# Editing a helical minibinder against spermine/spermidine acetyltransferase

The starting design is a 92-residue minibinder that lays two helices across a largely helical patch of spermine/spermidine acetyltransferase. All structures and binding changes here come from a prediction model and its scoring of the interface, not from experiment.

Target sequence: MVLSSAIVTLQEITKENLDNILDLKVTSEQENFVASNAVSIAQAHFYPEVAWFRAIYVDEVPVGFVMLVDDQVNSSYYLWRFMIDARFQKHGFGQRTLKLVLKYAKTRPGAKELLTSCVTGDGSPGKFYEKMGFTDTGDMDEDGEMIMQYKF

Starting design: SEKERVHNEIMAIVGPILAVLFPIANPVMEKYKNDPSFKDLHEEFMELLVRFLKIVFSVLDPEEYSVEELKEFKKELKYLLKKFKEIQKKLQ

Co-folded model of the target and the binder:
């Protein structure tokens, strides 16, 4: 009951919460597929024109991190990084976060879709994205990941 | 003001650090993934990266710090730049 009433929010990362976000970790099995939050945040600072990133909170608890390519100039929107800490997985927080992200992306200039990519095979988030309304485009990115699309 | 001048000097170091970080982050991760003998390099890189990010987020509000504290951040950033360049050379 408490979890069903919990509120998922996307918050700015600040000097006050940075340590908490940097400490969030996926499972050891997932580490090969998910960049650390430190690397992601550093990458965001190299691409300030398009990088959009937030901490994921459940009520007052930081549970994850999300980053988009938010390219208004080319109307290109891409789910770049998305992780929930291992301790908070399997509570529906990923689904609730993605709904907020889609709501945000839909407001962006010229937005017609949100893209993402994911590895193929067992344990892939592909089924999660399909349940959320993403479809396989049939394309692969340069790393061999399948490109999936959510149309607005 | 002296605080503004020191803050500008800090930001002038952040850019060069980002420029070194961008090309080496993926190679550091891939070398460790493929060969655990790079464990020490990977741990050093991650420690330095966290120290760098903490400074970057601290100096977003330079008015919370004395001039002396800002000078210490600048000194640390110069050290970090040196260390990241050393890692870059080890990857070549």
């Amino acid at each position: 009951m408490v979890l069903s009433s919990a509120i998922v929010t996307l918050q700015e990362i600040t000097k006050e919460n940075l340590d908490n976000i940097l400490d969030l970790k996926v499972t050891s099995e997932q580490e090969n597929f998910v960049a650390s939050n430190a690397v992601s945040i550093a990458q965001a600072h190299f691409y300030p024109e398009v990088a959009w990133f937030r901490a994921i909170y459940v009520d007052e608890v930081p549970v994850g991190f999300v980053m988009l390519v938010d390219d208004q100039v080319n109307s290109s929107y891409y789910l770049w990084r998305f992780m929930i800490d291992a301790r908070f997985q399997k509570h529906g927080f990923g689904q609730r976060t993605l709904k907020l992200v889609l709501k945000y992306a839909k407001t962006r200039p010229g937005a017609k879709e949100l893209l993402t990519s994911c590895v193929t095979g067992d344990g892939s988030p592909g089924k999660f994205y399909e349940k959320m309304g993403f479809t396989d485009t049939g394309d692969m990115d340069e790393d061999g990941e399948m490109i999936m699309q959510y149309k607005f | 003001s002296e605080k503004e001048r020191v803050h500008n000097e800090i930001m002038a170091i952040v850019g060069p650090i980002l420029a070194v970080l961008f090309p080496i982050a993926n190679p550091v991760m891939e070398k460790y993934k493929n060969d655990p003998s790079f464990k020490d390099l990977h741990e050093e890189f991650m420690e330095l990266l966290v120290r760098f990010l903490k400074i970057v987020f601290s100096v977003l509000d330079p008015e919370e710090y004395s001039v002396e504290e800002l000078k210490e951040f600048k000194k640390e950033l110069k050290y970090l730049l040196k260390k990241f360049k050393e890692i870059q050379k080890k990857l070549q």

On the binder's first helix, Leu18 rests against target His45, and Phe22 against target Phe46. On the second, Leu49 and Leu53 cover a nonpolar stretch made of target Ala38, Val39, Ile41 and Ala42, while Val50 meets target Leu22. Binder Phe57 sits among target Ile13, Thr14, Lys15, Leu18, Ile41 and His45. Binder Lys54 forms a salt bridge with target Asp19, and in the following loop, Glu64 and Tyr65 engage target Lys15 through a salt bridge and a hydrogen bond.

## 1. Alanine in place of Met29, glycine in place of Leu53

This design is inferior to the start by the score. Leu53 lay against target Ala38, Ile41 and Ala42, whereas glycine only grazes target Leu22 and Ala38. Position 29, on the first helix, makes little contact either way. The binder shifts, and its Met11 and Val14 take over from Leu18 and Phe22 around target His45 and Phe46. Glycine probably leaves a gap and loosens the helix, though its effect is not isolated.

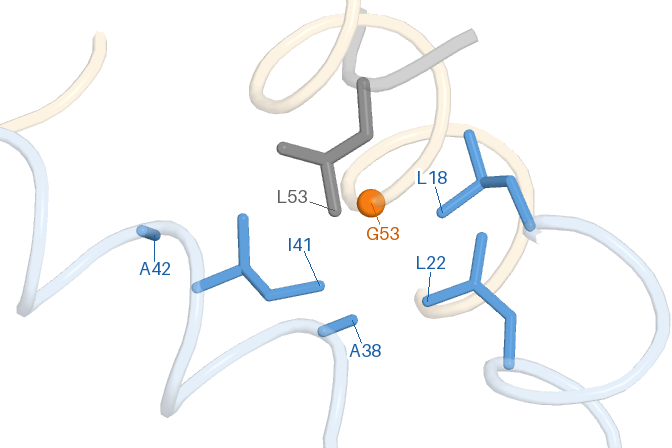
Glycine in place of Leu53 near target Ala38, Ile41 and Ala42, with the old side chain gray, the new residue orange and the target's residues blue. Here and below, any dashes link polar atoms that lie close in one sampled model; the text goes by what most predictions agree on, which may be fewer bonds.

## 2. Isoleucine in place of Leu49

Predicted affinity is essentially unchanged. Isoleucine keeps the contact with target Ala38 and gives up the one with Val39. A nonpolar side chain of the same size seems adequate on this part of the second helix, and the start remains the best design so far.

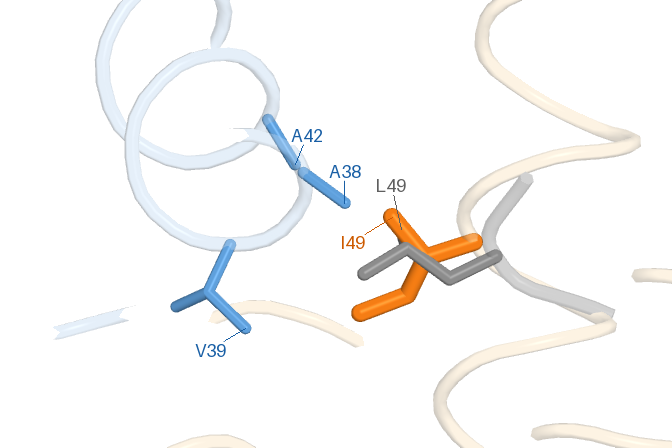
Isoleucine in place of Leu49, beside target Ala38, Val39 and Ala42.

## 3. Valine in place of Phe22, aspartate in place of Glu64

Predicted affinity rises sharply. Where the phenylalanine met only target Phe46, valine lies against target Ala42, Gln43 and Phe46. In the loop, aspartate preserves the salt bridge to target Lys15. The smaller valine may let the first helix settle closer, or the shorter acid may hold the lysine with less freedom of movement. Neither edit can take the credit alone, and both are carried forward.

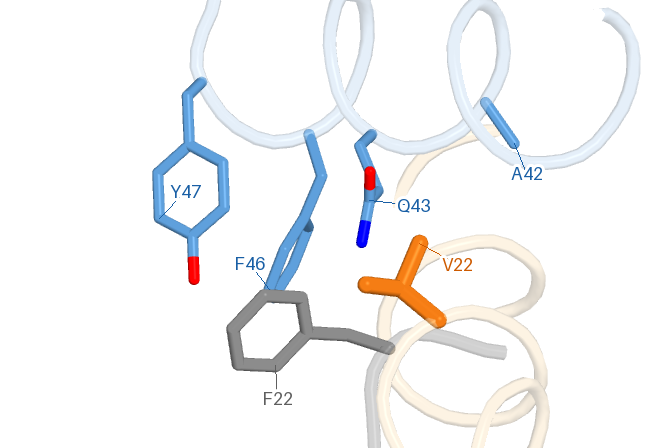
Valine in place of Phe22, with target Ala42, Gln43, Phe46 and Tyr47.

## 4. Tyrosine in place of Leu18, glutamate in place of Ser58

The modelled interface deteriorates relative to the best design so far. Tyrosine touches target Ala42, His45 and Phe46 just as leucine did, and glutamate leans on target Lys15, which serine hardly reached. Binder Lys54 adds packing against target Asp19, but Phe57 loses contact with target His45 and Phe53. Disturbing that ring may cost more than the additions return, and neither edit is kept.

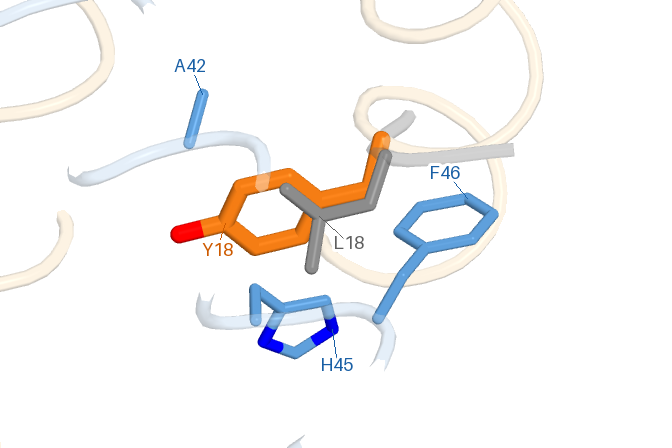
Tyrosine in place of Leu18, near target Ala42, His45 and Phe46.

## 5. Methionine in place of Lys54

This edit is predicted to weaken binding severely. Lysine paired with target Asp19, and with methionine the model cannot place the binder reliably. Methionine is similarly long and flexible but uncharged, so the positive charge is probably what matters here. Lys54 stays.

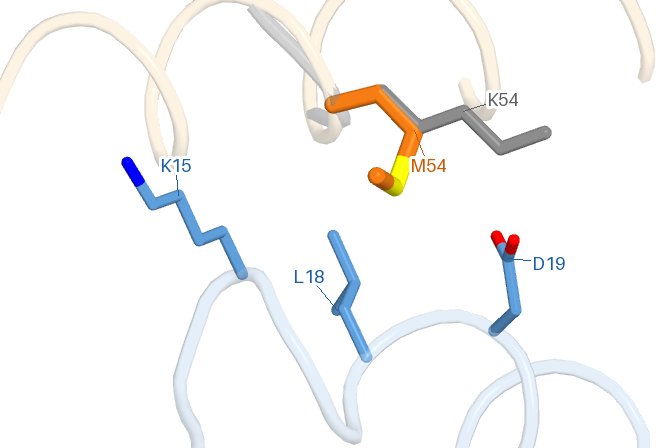
Methionine in place of Lys54, laid onto the earlier design's pose beside target Lys15, Leu18 and Asp19.

## 6. Lysine in place of Val14

The modelled interface improves. Neither residue makes a lasting contact with the target from this site on the first helix, although binder Val56, on the second, now meets target His45. The effect may be indirect, and the local contacts do not explain it. Lys14 joins the best design so far.

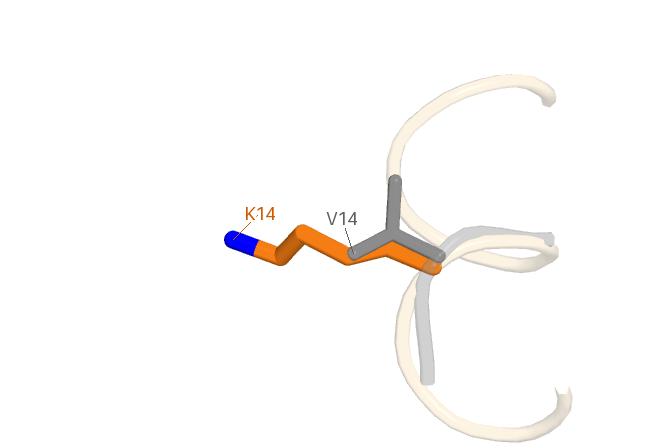
Lysine in place of Val14, with no target residue near enough to draw.

## 7. Isoleucine in place of Ala19, glycine in place of Asp64

Predicted affinity is lower. Position 19 only brushes target Phe46 with either side chain. Glycine, however, removes the loop's salt bridge to target Lys15, and binder Phe57 also loses touch with that lysine. The missing acid is the likelier cause, though the edits are not separated. Both are dropped.

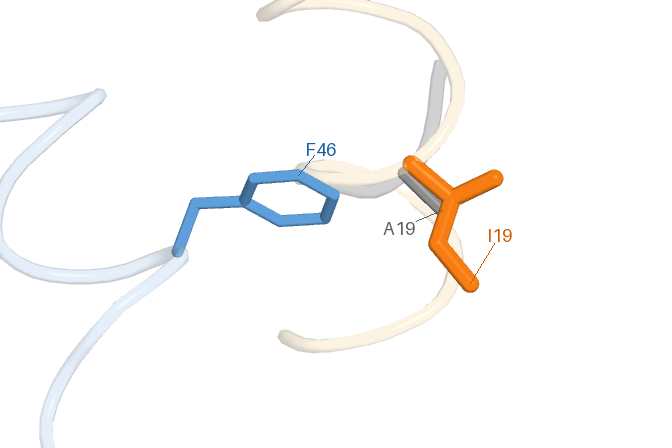
Isoleucine in place of Ala19, near target Phe46.

## 8. Phenylalanine in place of Val22, isoleucine in place of Ala25

By the score, this design is superior to the best design so far. Position 22 returns to its starting residue and again touches only target Phe46. One turn along, alanine reached just target Val39, whereas isoleucine spans target Val39, Gln43 and Phe46.

More of the first helix now takes part: Leu21 meets target Phe46, Asn26 hydrogen-bonds to target Gln43, and Met29 rests on target Val39. This broader footing plausibly outweighs two losses, the contact of binder Leu18 with target Ala42 and the hydrogen bond from Tyr65 to target Lys15. Both edits are carried forward.

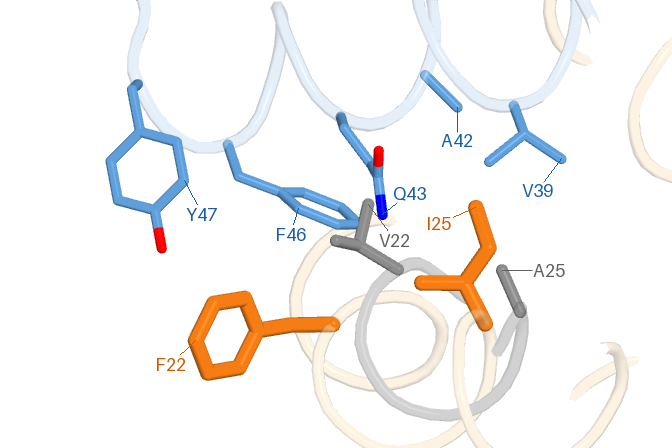
Phenylalanine in place of Val22 and isoleucine in place of Ala25, with target Val39, Ala42, Gln43, Phe46 and Tyr47.

## 9. Leucine in place of Val50, aspartate in place of Phe57

Predicted affinity falls steeply. In the best design so far, Val50 touches target Leu22, and Phe57 nestles among target Ile13, Thr14, Lys15, Leu18, Ile41, His45 and Phe53. The edited binder has no dependable placement to compare. Putting a small, charged group into that largely nonpolar pocket should be costly, although the bulkier leucine may contribute too. Neither edit is kept.

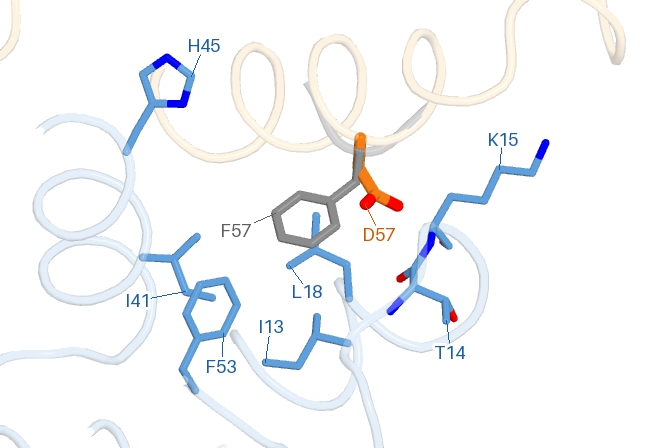
Aspartate in place of Phe57, with target residues including Ile13, Leu18, Ile41, His45 and Phe53.

## 10. Arginine in place of Leu18, alanine in place of Ile25

The modelled interface deteriorates markedly. Arginine retains target Phe46 but loses His45, and alanine holds none of the isoleucine's contacts. Binder Asn26 and Met29 also let go of target Gln43 and Val39. Phe22 gains target Tyr47 and Tyr65 recovers its hydrogen bond to target Lys15, apparently without making up for the first helix's reduced grip. The edits are discarded.

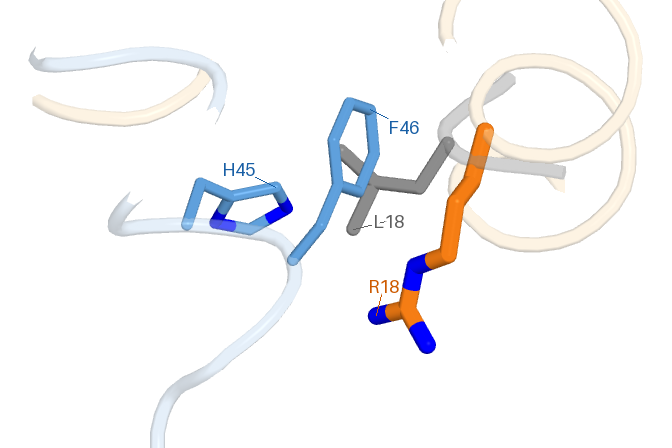
Arginine in place of Leu18, beside target His45 and Phe46.

## 11. Phenylalanine in place of Leu18

This design is about level with the best design so far by the score. The ring lies against target His45 and Phe46, as leucine does. There seems to be room for a larger nonpolar side chain but no reward for it, so Leu18 stays.

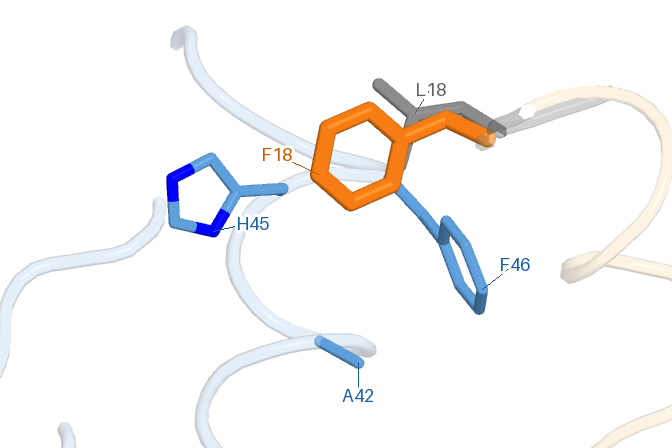
Phenylalanine in place of Leu18, with target Ala42, His45 and Phe46.

## 12. Proline in place of Leu49, glycine in place of Phe57

Together these edits are predicted to weaken binding greatly. Leu49 covered target Ala38, Val39 and Ala42, and Phe57 filled its pocket. Without them, the model finds no convincing arrangement of the complex. Proline interrupts helical hydrogen bonding and glycine removes the ring entirely, so either could be responsible. Both are dropped.

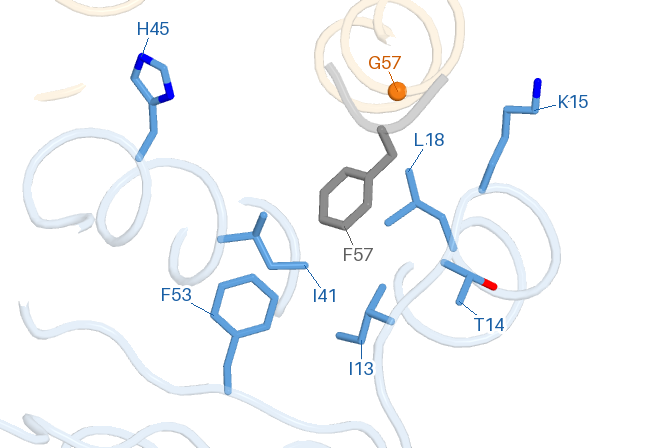
Glycine in place of Phe57, with target residues including Ile13, Leu18, Ile41, His45 and Phe53.

## 13. Phenylalanine in place of Leu21, glutamine in place of Phe22

Predicted affinity is much lower. Both positions still touch target Phe46, and the new ring also reaches target Ala42. Elsewhere, binder Asn26 loses its hydrogen bond to target Gln43 and Asp61 its salt bridge to target Lys15, while Tyr65 regains its bond to that lysine. Polar glutamine may be a poor partner for the target's aromatic ring, or the added bulk at position 21 may nudge the helix. Neither edit is retained.

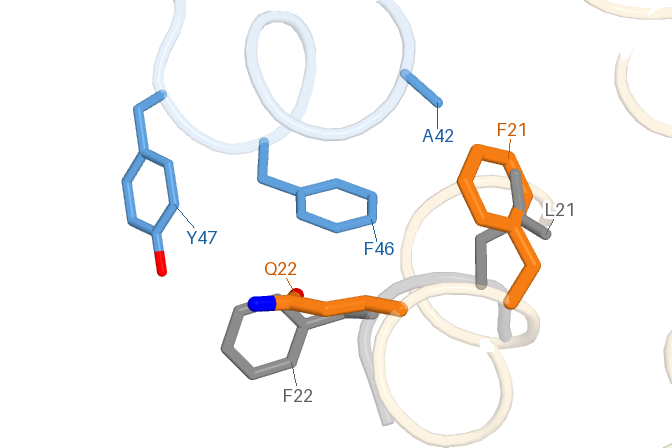
Phenylalanine in place of Leu21 and glutamine in place of Phe22, near target Ala42, Phe46 and Tyr47.

## 14. Isoleucine in place of Leu53, methionine in place of Phe57

The result is inferior by the score. Isoleucine keeps the leucine's partners and adds target Leu18, which binder Lys54 now touches as well. Methionine reaches only target Ile13 and Leu18, and binder Met29 slips off target Val39. A flexible nonpolar chain probably fills the pocket less completely than a flat ring. The best design so far stands.

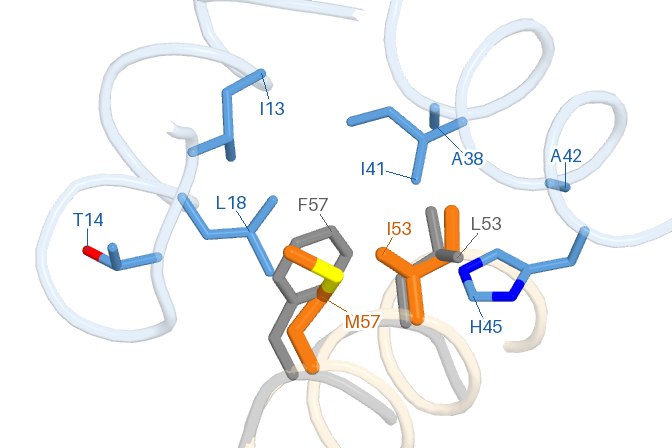
Isoleucine in place of Leu53 and methionine in place of Phe57, with target residues including Ile13, Leu18, Ala38, Ile41 and His45.

## 15. Glutamate in place of Met46, isoleucine in place of Val56

Predicted affinity holds roughly steady. On the second helix, position 46 trades packing against target Val39 for a hydrogen bond to target Ser36. Isoleucine only skims target His45, where valine sat more closely. The changes may be minor or may offset each other, and neither is carried forward.

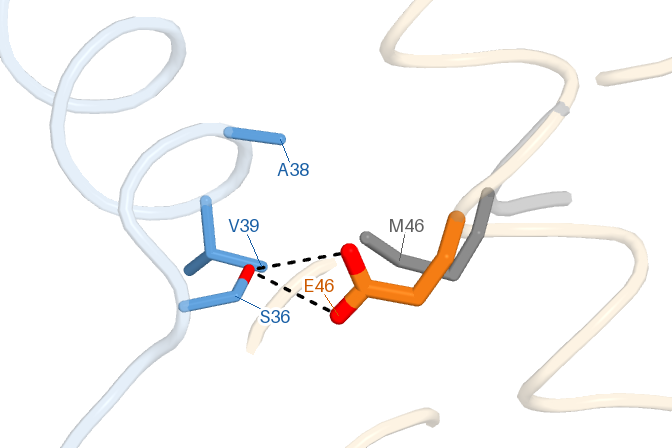
Glutamate in place of binder Met46, near target Ser36, Ala38 and Val39.

## 16. Isoleucine in place of Leu18, phenylalanine in place of Leu49

The modelled interface deteriorates substantially. Position 18 keeps target Phe46 but loses His45, while position 49 keeps target Ala38 and Ala42 but loses Val39. Binder Leu53 also parts from target Ala42, and Asp61 from target Lys15, although the Tyr65 hydrogen bond returns. Isoleucine's branch next to the backbone may limit its reach, or the ring at position 49 may prop the second helix away from the target. Neither edit is kept.

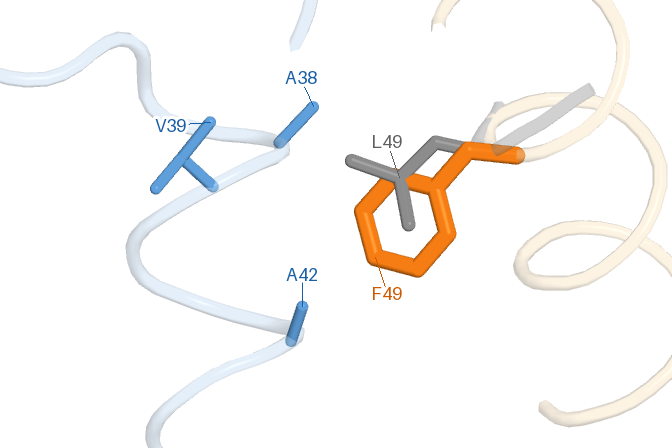
Phenylalanine in place of Leu49, beside target Ala38, Val39 and Ala42.

## The final design and what the target wants

The best design overall is design 8, whose modelled interface is confident and whose predicted affinity is far higher than the start's. It carries lysine in place of Val14, isoleucine in place of Ala25 and aspartate in place of Glu64.

Final design: SEKERVHNEIMAIKGPILAVLFPIINPVMEKYKNDPSFKDLHEEFMELLVRFLKIVFSVLDPEDYSVEELKEFKKELKYLLKKFKEIQKKLQ

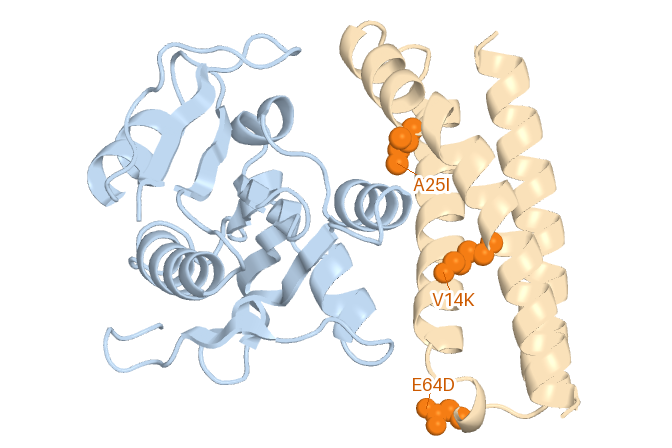
The whole final complex, with the target pale blue, the binder pale orange and the side chains that differ from the start as orange spheres.

On the binder's second helix, the predictions favor an aromatic ring at position 57, in the pocket lined by target Ile13, Leu18, Ile41, His45 and Phe53. They also favor leucine-sized aliphatic side chains at 49 and 53, over the target's Ala38 to Ala42 stretch.

On the first helix, they favor nonpolar cover for target Val39, His45 and Phe46: leucine or phenylalanine at 18, hydrophobic residues at 21 and 22, and isoleucine at 25, with Asn26 bonding to target Gln43. Lysine is preferred to valine at 14, for no evident structural reason.

Complementary charges complete the modelled site, with Lys54 opposite target Asp19 and loop acids at 61 and 64 opposite target Lys15. The clearest thing to avoid is removing the charge at 54. Paired edits also argue, less directly, against glycine or proline in the second helix, a small or charged residue at 57, a bulky ring at 49, and polar side chains at 18 or 22.